The target was the SAM domain-containing protein from Panpulmonata.

Target sequence: MSSSNSTRETSSSAGSPTRSQEFDMDVDHGMPRTDPGKWTVIEVYDFIQSMPGCCEYAEEFRSQEIDGQALLLLKEDHLMTAMNIKLGPALKICSKINTLKTDSATS

Starting minibinder: MSGMEMLREFHRRFMKFLSMPVMPLEFARYQLGRYERIYRRVMARARAAARSREDYELIRYVREEFERGARAMRRRIARMAEAARRAQ

In silico complex, binder last:
């Protein structure tokens, strides 16, 4: 569906442009777009790509089919050994994920 | 993307997942379950799209590789879970 531009003519649904508005599925089940556990593979890709020093690893996350749930299950030592991510970026990725979890839980 | 192209892309990604030398136990459980769901959809589309002898041979090859790889990963996951238990 997202390959067709007209699917959501009401221009709704995505937290990113494609499905954001209601986003839920997109929507009611209801998932805030800031919940990293509900991120798609594309959203994980964008998350990694936007981080300074980490963008070179974004394609590896996509090619490994890592969605938000899978992302939350990775640890920095596994990022380093299994995905060849250097220590600095691996710590940064884990720190950002923890920040998102904390914001989600406390807000 | 055709059903046969989806099958080739699925196979490439699944083999990459199997080749991961170290992964957390819960990550392995989650990803294997997800690949099993994707496999069913991709295989159905490939069977509907297949026309040539080469298409059917690729379908059979990928099915055999997936069945073998999924069994091996389940055994790996079981060993990881048992080792974690014994270390306590």
């Amino acid at each position: 569906m997202s390959s067709s531009n007209s699917t959501r003519e009401t221009s709704s649904s995505a937290g990113s442009p494609t499905r954001s508005q209601e986003f839920d599925m997109d929507v009611d089940h209801g998932m805030p777009r800031t919940d990293p556990g509900k991120w798609t593979v594309i959203e994980v890709y964008d998350f990694i790509q936007s981080m300074p020093g980490c963008c070179e690893y974004a394609e590896e996350f996509r090619s490994q089919e890592i969605d938000g749930q899978a992302l939350l299950l990775l640890k920095e030592d596994h990022l380093m050994t299994a995905m060849n991510i250097k220590l600095g970026p691996a710590l940064k990725i884990c720190s950002k994920i923890n920040t998102l979890k904390t914001d989600s839980a406390t807000s | 993307m055709s059903g046969m192209e989806m099958l080739r892309e699925f196979h490439r990604r699944f083999m990459k997942f199997l080749s991961m030398p170290v992964m957390p136990l819960e990550f392995a459980r989650y990803q294997l379950g997800r690949y099993e769901r994707i496999y069913r959809r991709v295989m159905a589309r490939a069977r509907a799209a297949a026309r040539s002898r080469e298409d059917y041979e690729l379908i059979r090859y990928v099915r055999e590789e997936f069945e073998r790889g999924a069994r091996a990963m389940r055994r790996r996951i079981a060993r990881m879970a048992e080792a974690a238990r014994r270390a306590q």

All structures and binding outcomes here were computed, and none was measured in an experiment.

The first variant combined Y30Q and R34N in the binder's second helix. Y30 had hydrogen-bonded to target D67 and lain against D67, Q69, A70 and L73, while R34 had formed salt bridges with target E65 and D67 and a hydrogen bond to the E65 backbone. Per the model, the pair probably impaired recognition of the target severely. No reliable binding arrangement emerged. Losing an aromatic ring or a positive charge beside two carboxylates could each have been costly, and the two effects could not be separated.

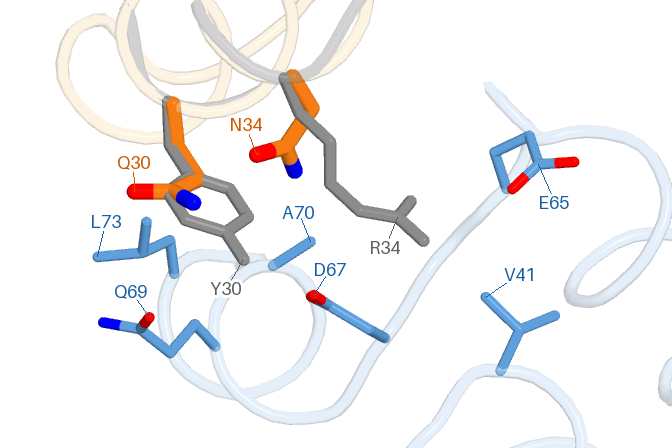
Y30Q and R34N, laid onto the earlier design's pose near target E65, D67, Q69, A70 and L73, with old side chains gray, new ones orange and target residues blue. In every panel, a dashed line is a polar contact in that particular model; the text follows the consensus of the predictions, so the two can differ.

E26F replaced a second-helix glutamate that had only grazed target L73. Relative to the incumbent, still the starting design, it made the predicted interaction much weaker, and the model could not place the binder with confidence. Phenylalanine beside leucine is chemically reasonable, and the sparse original contact did not explain so large a loss.

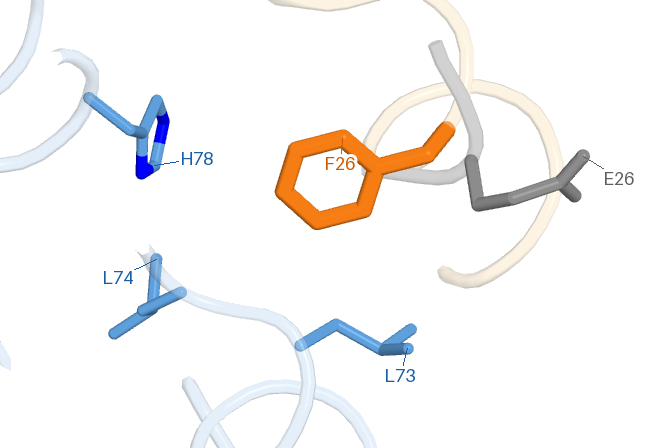
E26F with target L73, L74 and H78.

The next variant paired R13G with Y30M. In the binder's first helix, R13 had formed a salt bridge with target E65, while also lying near the like charge of target R62. Y30 had covered target D67, Q69, A70 and L73. Our calculations indicated that the pair strongly disfavored complex formation, leaving no dependable pose. Glycine offers no charge and tends to destabilize helices, while methionine lacks tyrosine's ring and hydroxyl, so either could have been responsible.

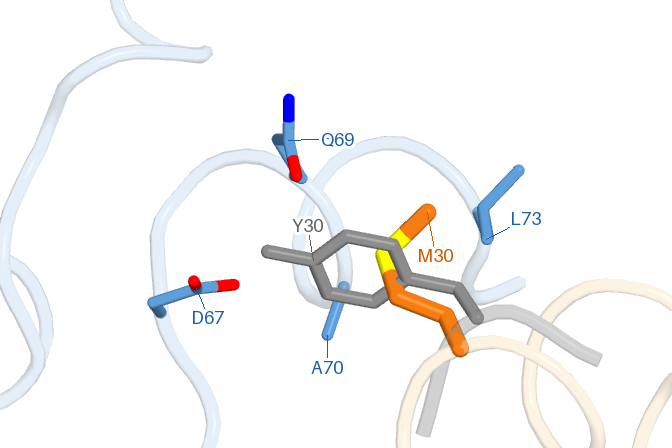
Y30M with target D67, Q69, A70 and L73.

Q31V changed a second-helix glutamine that had hydrogen-bonded to the backbone of target Q64 and E65 and rested against A70. It rendered the binder far less potent in predicted binding, with no trustworthy complex to inspect. As this mutation came alone, the loss belonged to position 31. Valine is short and branched, and its side chain cannot hydrogen-bond, so it probably left the target backbone without a partner.

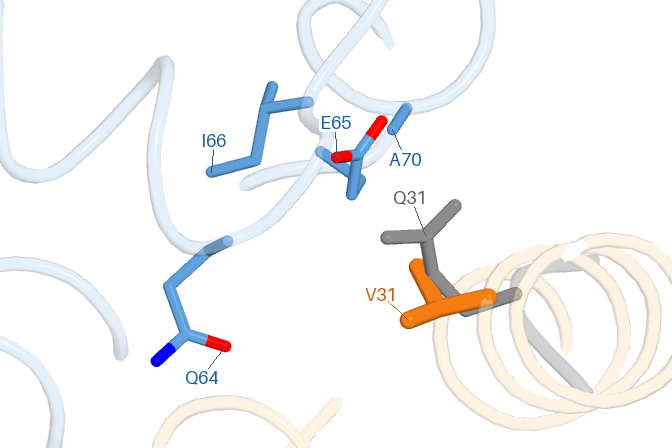
Q31V with target Q64, E65, I66 and A70.

V22E lay in the loop between the binder's first two helices, where valine had leaned on target H78. Per the model, it probably left recognition of the target intact, and the incumbent was kept. The glutamate only brushed target H78, T81 and A82, which suggested that the valine side chain had contributed little.

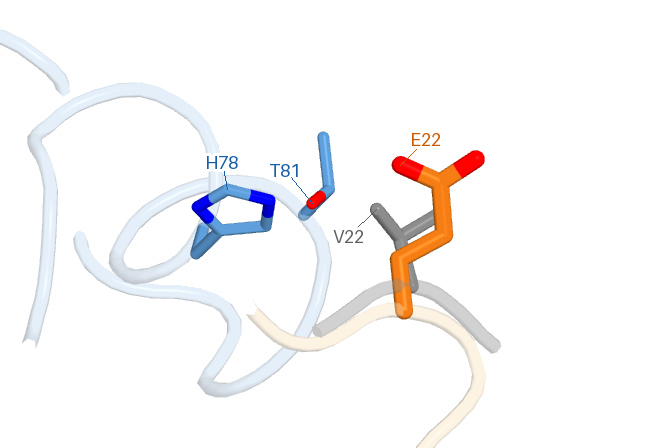
V22E with target H78 and T81.

R13K and Q31N came together. R13 had paired with target E65, and Q31 had reached the backbone of target Q64 and E65. Relative to the incumbent, they made the predicted interaction much weaker, and no convincing pose was found. Both mutations preserved chemical character while shortening the side chain. Given the valine result, inadequate reach at position 31 was a plausible cause, although the lysine could also have contributed.

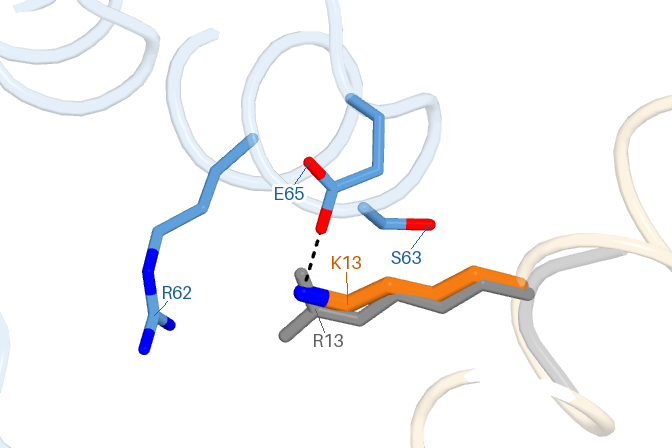
R13K with target R62, S63 and E65.

F27M and Y30K replaced two aromatic residues one turn apart on the second helix. F27 had nestled against target I66, A70, L73 and L74, and Y30 had shared A70 and L73 while bonding to D67. Our calculations indicated that the pair strongly disfavored complex formation, and the binder's placement became uncertain. Lysine might in principle have paired with D67, but two flexible chains probably covered this hydrophobic patch less well than two rings.

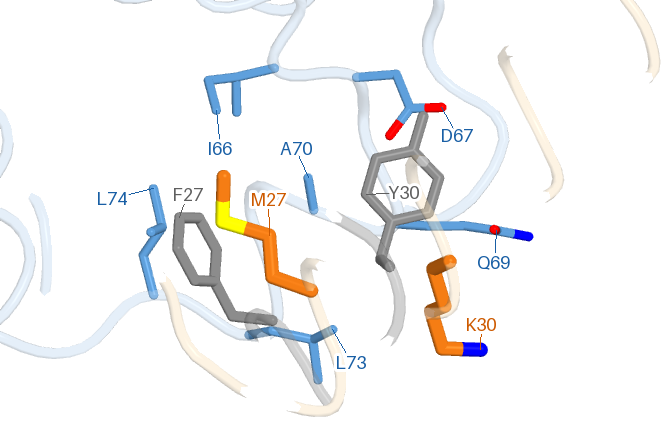
F27M and Y30K with target I66, D67, Q69, A70, L73 and L74.

F27Y, on its own, added a hydroxyl to the ring facing target I66, A70, L73 and L74. It rendered the binder more potent in predicted binding, and this variant became the incumbent. Tyrosine met the same four residues, so the hydrophobic fit was evidently preserved. No new hydrogen bond appeared, and the contacts did not reveal the source of the gain.

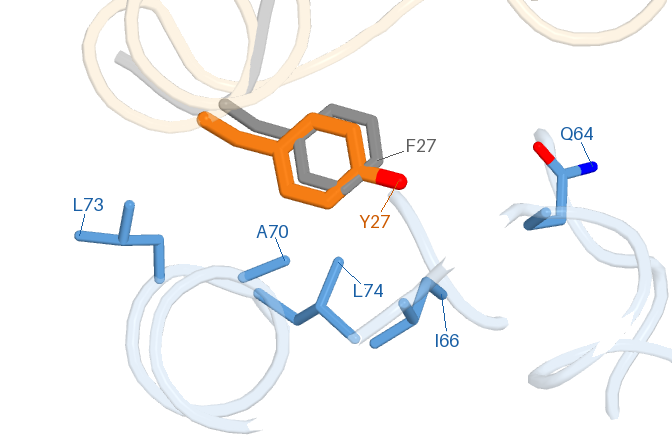
F27Y with target Q64, I66, A70, L73 and L74.

M20P and Q31H were then made on the new incumbent. Loop residue M20 had touched target A82, and Q31 had bonded to the backbone of target Q64 and E65 while contacting A70. Per the model, the pair probably impaired recognition severely. Yet proline still touched A82, and histidine kept both backbone bonds, lying against E65 and I66 instead of A70. Binder R34 even gained a salt bridge with target D26, and binder I38 reached target M25. These contacts did not explain the loss. Proline may have constrained the loop, or histidine may have fitted less well despite its hydrogen bonds.

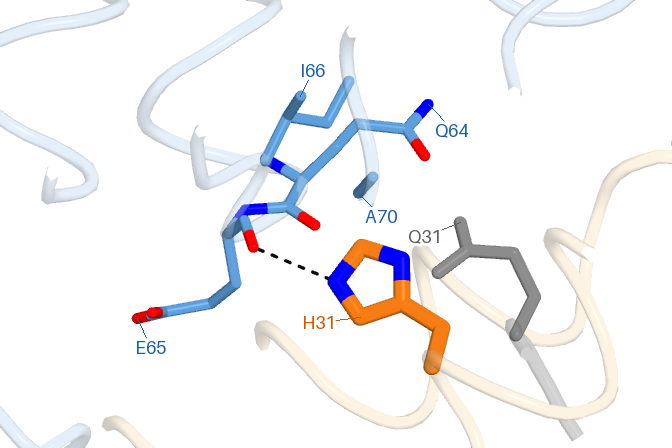
Q31H with target Q64, E65, I66 and A70.

R34K and I38N lay further along the second helix. R34 had bridged target E65 and D67 and bonded to the E65 backbone, whereas I38 had scarcely reached E65. Relative to the incumbent, the pair made the predicted interaction stronger, and both were carried forward. Lysine kept the D67 salt bridge and the backbone bond but gave up the E65 salt bridge, and asparagine made no lasting contact. Elsewhere, the backbone of binder V22 gained a hydrogen bond to target H78, and binder Q31 lost contact with target A70. Neither mutation could be credited alone, but a positive charge aimed at D67 appeared sufficient at position 34.

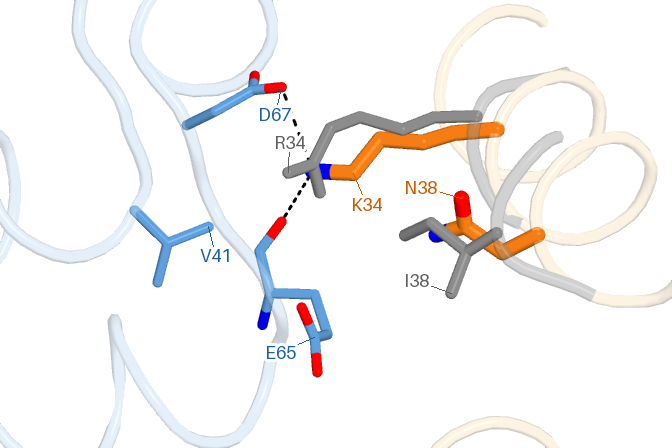
R34K and I38N with target V41, E65 and D67.

V22R was combined with R68I. V22 had bonded to target H78 through its backbone, while R68, in the binder's third helix, had made no persistent contact with the target. Our calculations indicated that the pair disfavored complex formation. The binder settled differently, and arginine merely skimmed target D77, T81 and A82, without the H78 bond or a salt bridge to D77. Since glutamate had been tolerated here, charge as such was an unlikely explanation. Arginine's bulk or positive sign, or an indirect effect of R68I, might have been responsible.

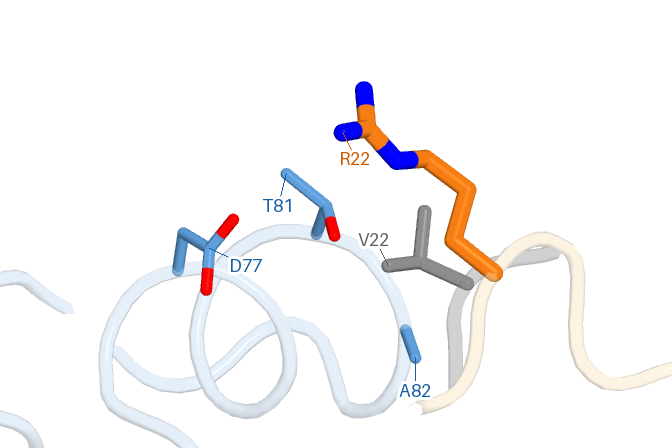
V22R with target D77, T81 and A82, with the old binder laid onto the new pose.

L32F enlarged a second-helix residue that had not engaged the target. It rendered the binder neither more nor less potent in predicted binding, and it was not retained. The binder moved somewhat, but phenylalanine also stayed clear of the target, so the added ring presumably had nothing to bind.

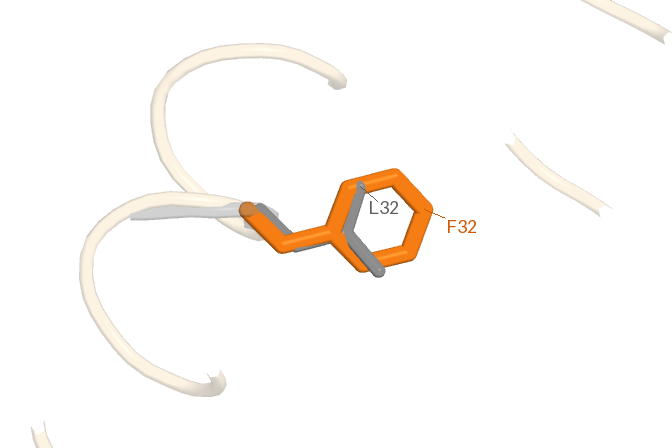
L32F, with the old binder laid onto the new pose and no target residue close enough to draw.

Y35W and N38L were next on the same helix. In the incumbent, Y35 had only lightly touched target Q64 and E65, and N38 had lacked a regular partner. Per the model, the pair probably enhanced recognition of the target, and this variant became the incumbent. Tryptophan lay against Q64 and E65, and leucine against E65. Binder R13 traded close contact with target E65 for S63, and binder V22 reached target D77. Two hydrogen bonds disappeared, from binder K16 to target S63 and from binder Q31 to the target E65 backbone. Glutamine and glutamate have nonpolar stems beneath their polar tips, and covering these may have outweighed the lost bonds, though each mutation's share remained unknown.

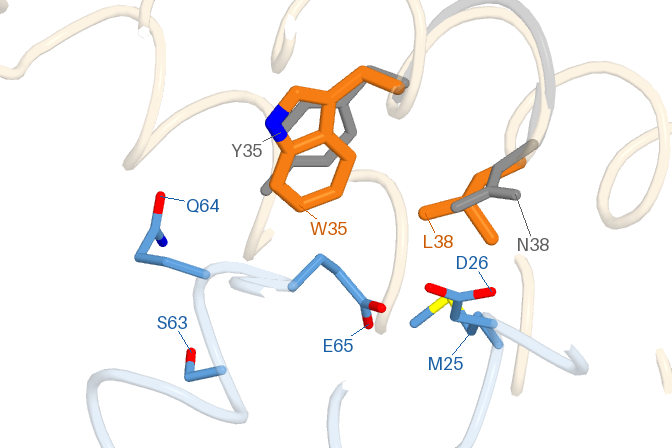
Y35W and N38L with target M25, D26, S63, Q64 and E65, with the old binder laid onto the new pose.

M20L altered the loop methionine, which now touched both target Q64 and A82. Relative to the incumbent, it made the predicted interaction weaker. Leucine retained only A82, and binder V22 lost its contact with target D77. Methionine's longer, unbranched chain was probably better able to span the two target residues, a reach that the earlier proline had also lacked.

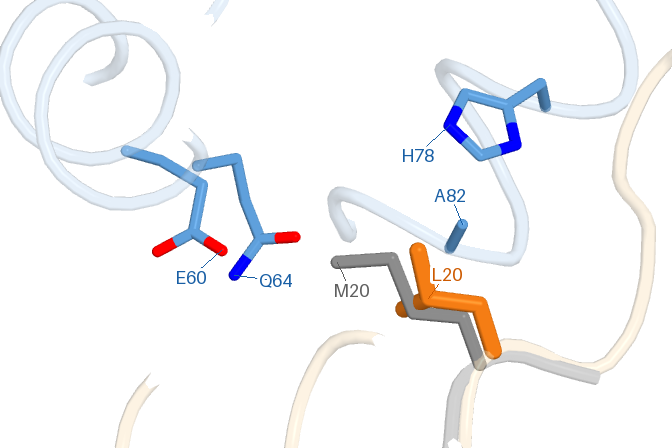
M20L with target E60, Q64, H78 and A82.

L32F returned alongside G33E, both at second-helix positions that had lain outside the interface. Our calculations indicated that the pair was neutral toward complex formation, and the incumbent stayed. Neither new side chain engaged the target, although binder Q31 regained contact with target A70. Glutamate generally suits a helix better than glycine, but no predicted binding benefit followed here.

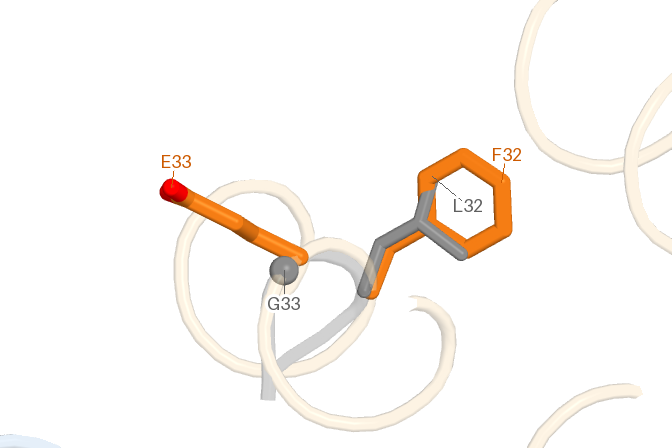
L32F and G33E, with no target residue close enough to draw.

M1H was paired with Q31R. M1, at the binder's amino terminus, had made no sustained target contact, while Q31 had kept its hydrogen bond to the backbone of target Q64. The pair rendered the binder far less potent in predicted binding, and no credible pose remained. Q31R was the likelier cause, since every variant that replaced this glutamine had fared badly. Arginine can donate hydrogen bonds, but it may have been too large for the site.

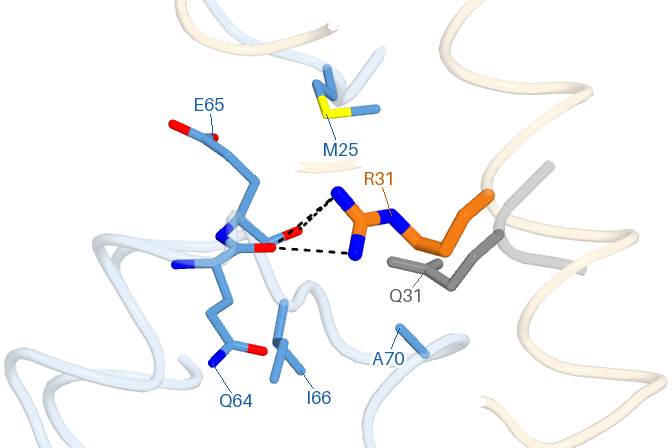
Q31R with target M25, Q64, E65, I66 and A70.

The best design overall carried F27Y, R34K, Y35W and I38L, the last reached by way of asparagine. Its predicted binding was far better than that of the starting design, and its interface was modelled with confidence.

Final sequence: MSGMEMLREFHRRFMKFLSMPVMPLEYARYQLGKWERLYRRVMARARAAARSREDYELIRYVREEFERGARAMRRRIARMAEAARRAQ

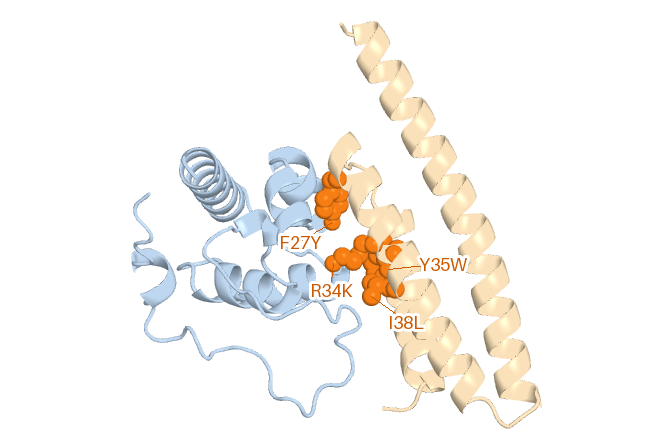
The whole final complex, with the target pale blue, the binder pale orange and the side chains that differ from the start shown as orange spheres.

Taken together, the predictions favored a binder whose second helix presented two aromatic rings to the target's hydrophobic patch. Tyrosine at binder position 27 covered target I66, A70, L73, L74 and H78. Tyrosine at 30 shared A70 and L73 and hydrogen-bonded to D67, although it was never replaced on its own. Position 31 called for glutamine, apparently for its size and its bond to the target Q64 backbone. Beyond it, the preferred combination was lysine at 34, paired with target D67, and tryptophan at 35 with leucine at 38, covering the target's Q64 and E65 region.

Around this core, the best model used positive charges on the first helix, with binder R13 meeting target E65 and binder K16 meeting target E60. In the loop, methionine at 20 spanned target Q64 and A82, and the backbone of V22 bonded to target H78. Binder positions 32 and 33 tolerated the changes tried but offered no gain. The predictions argued against replacing Q31, putting phenylalanine at 26 or leucine at 20, and, less certainly, giving up the rings at 27 and 30 or the positive charges at 13 and 34.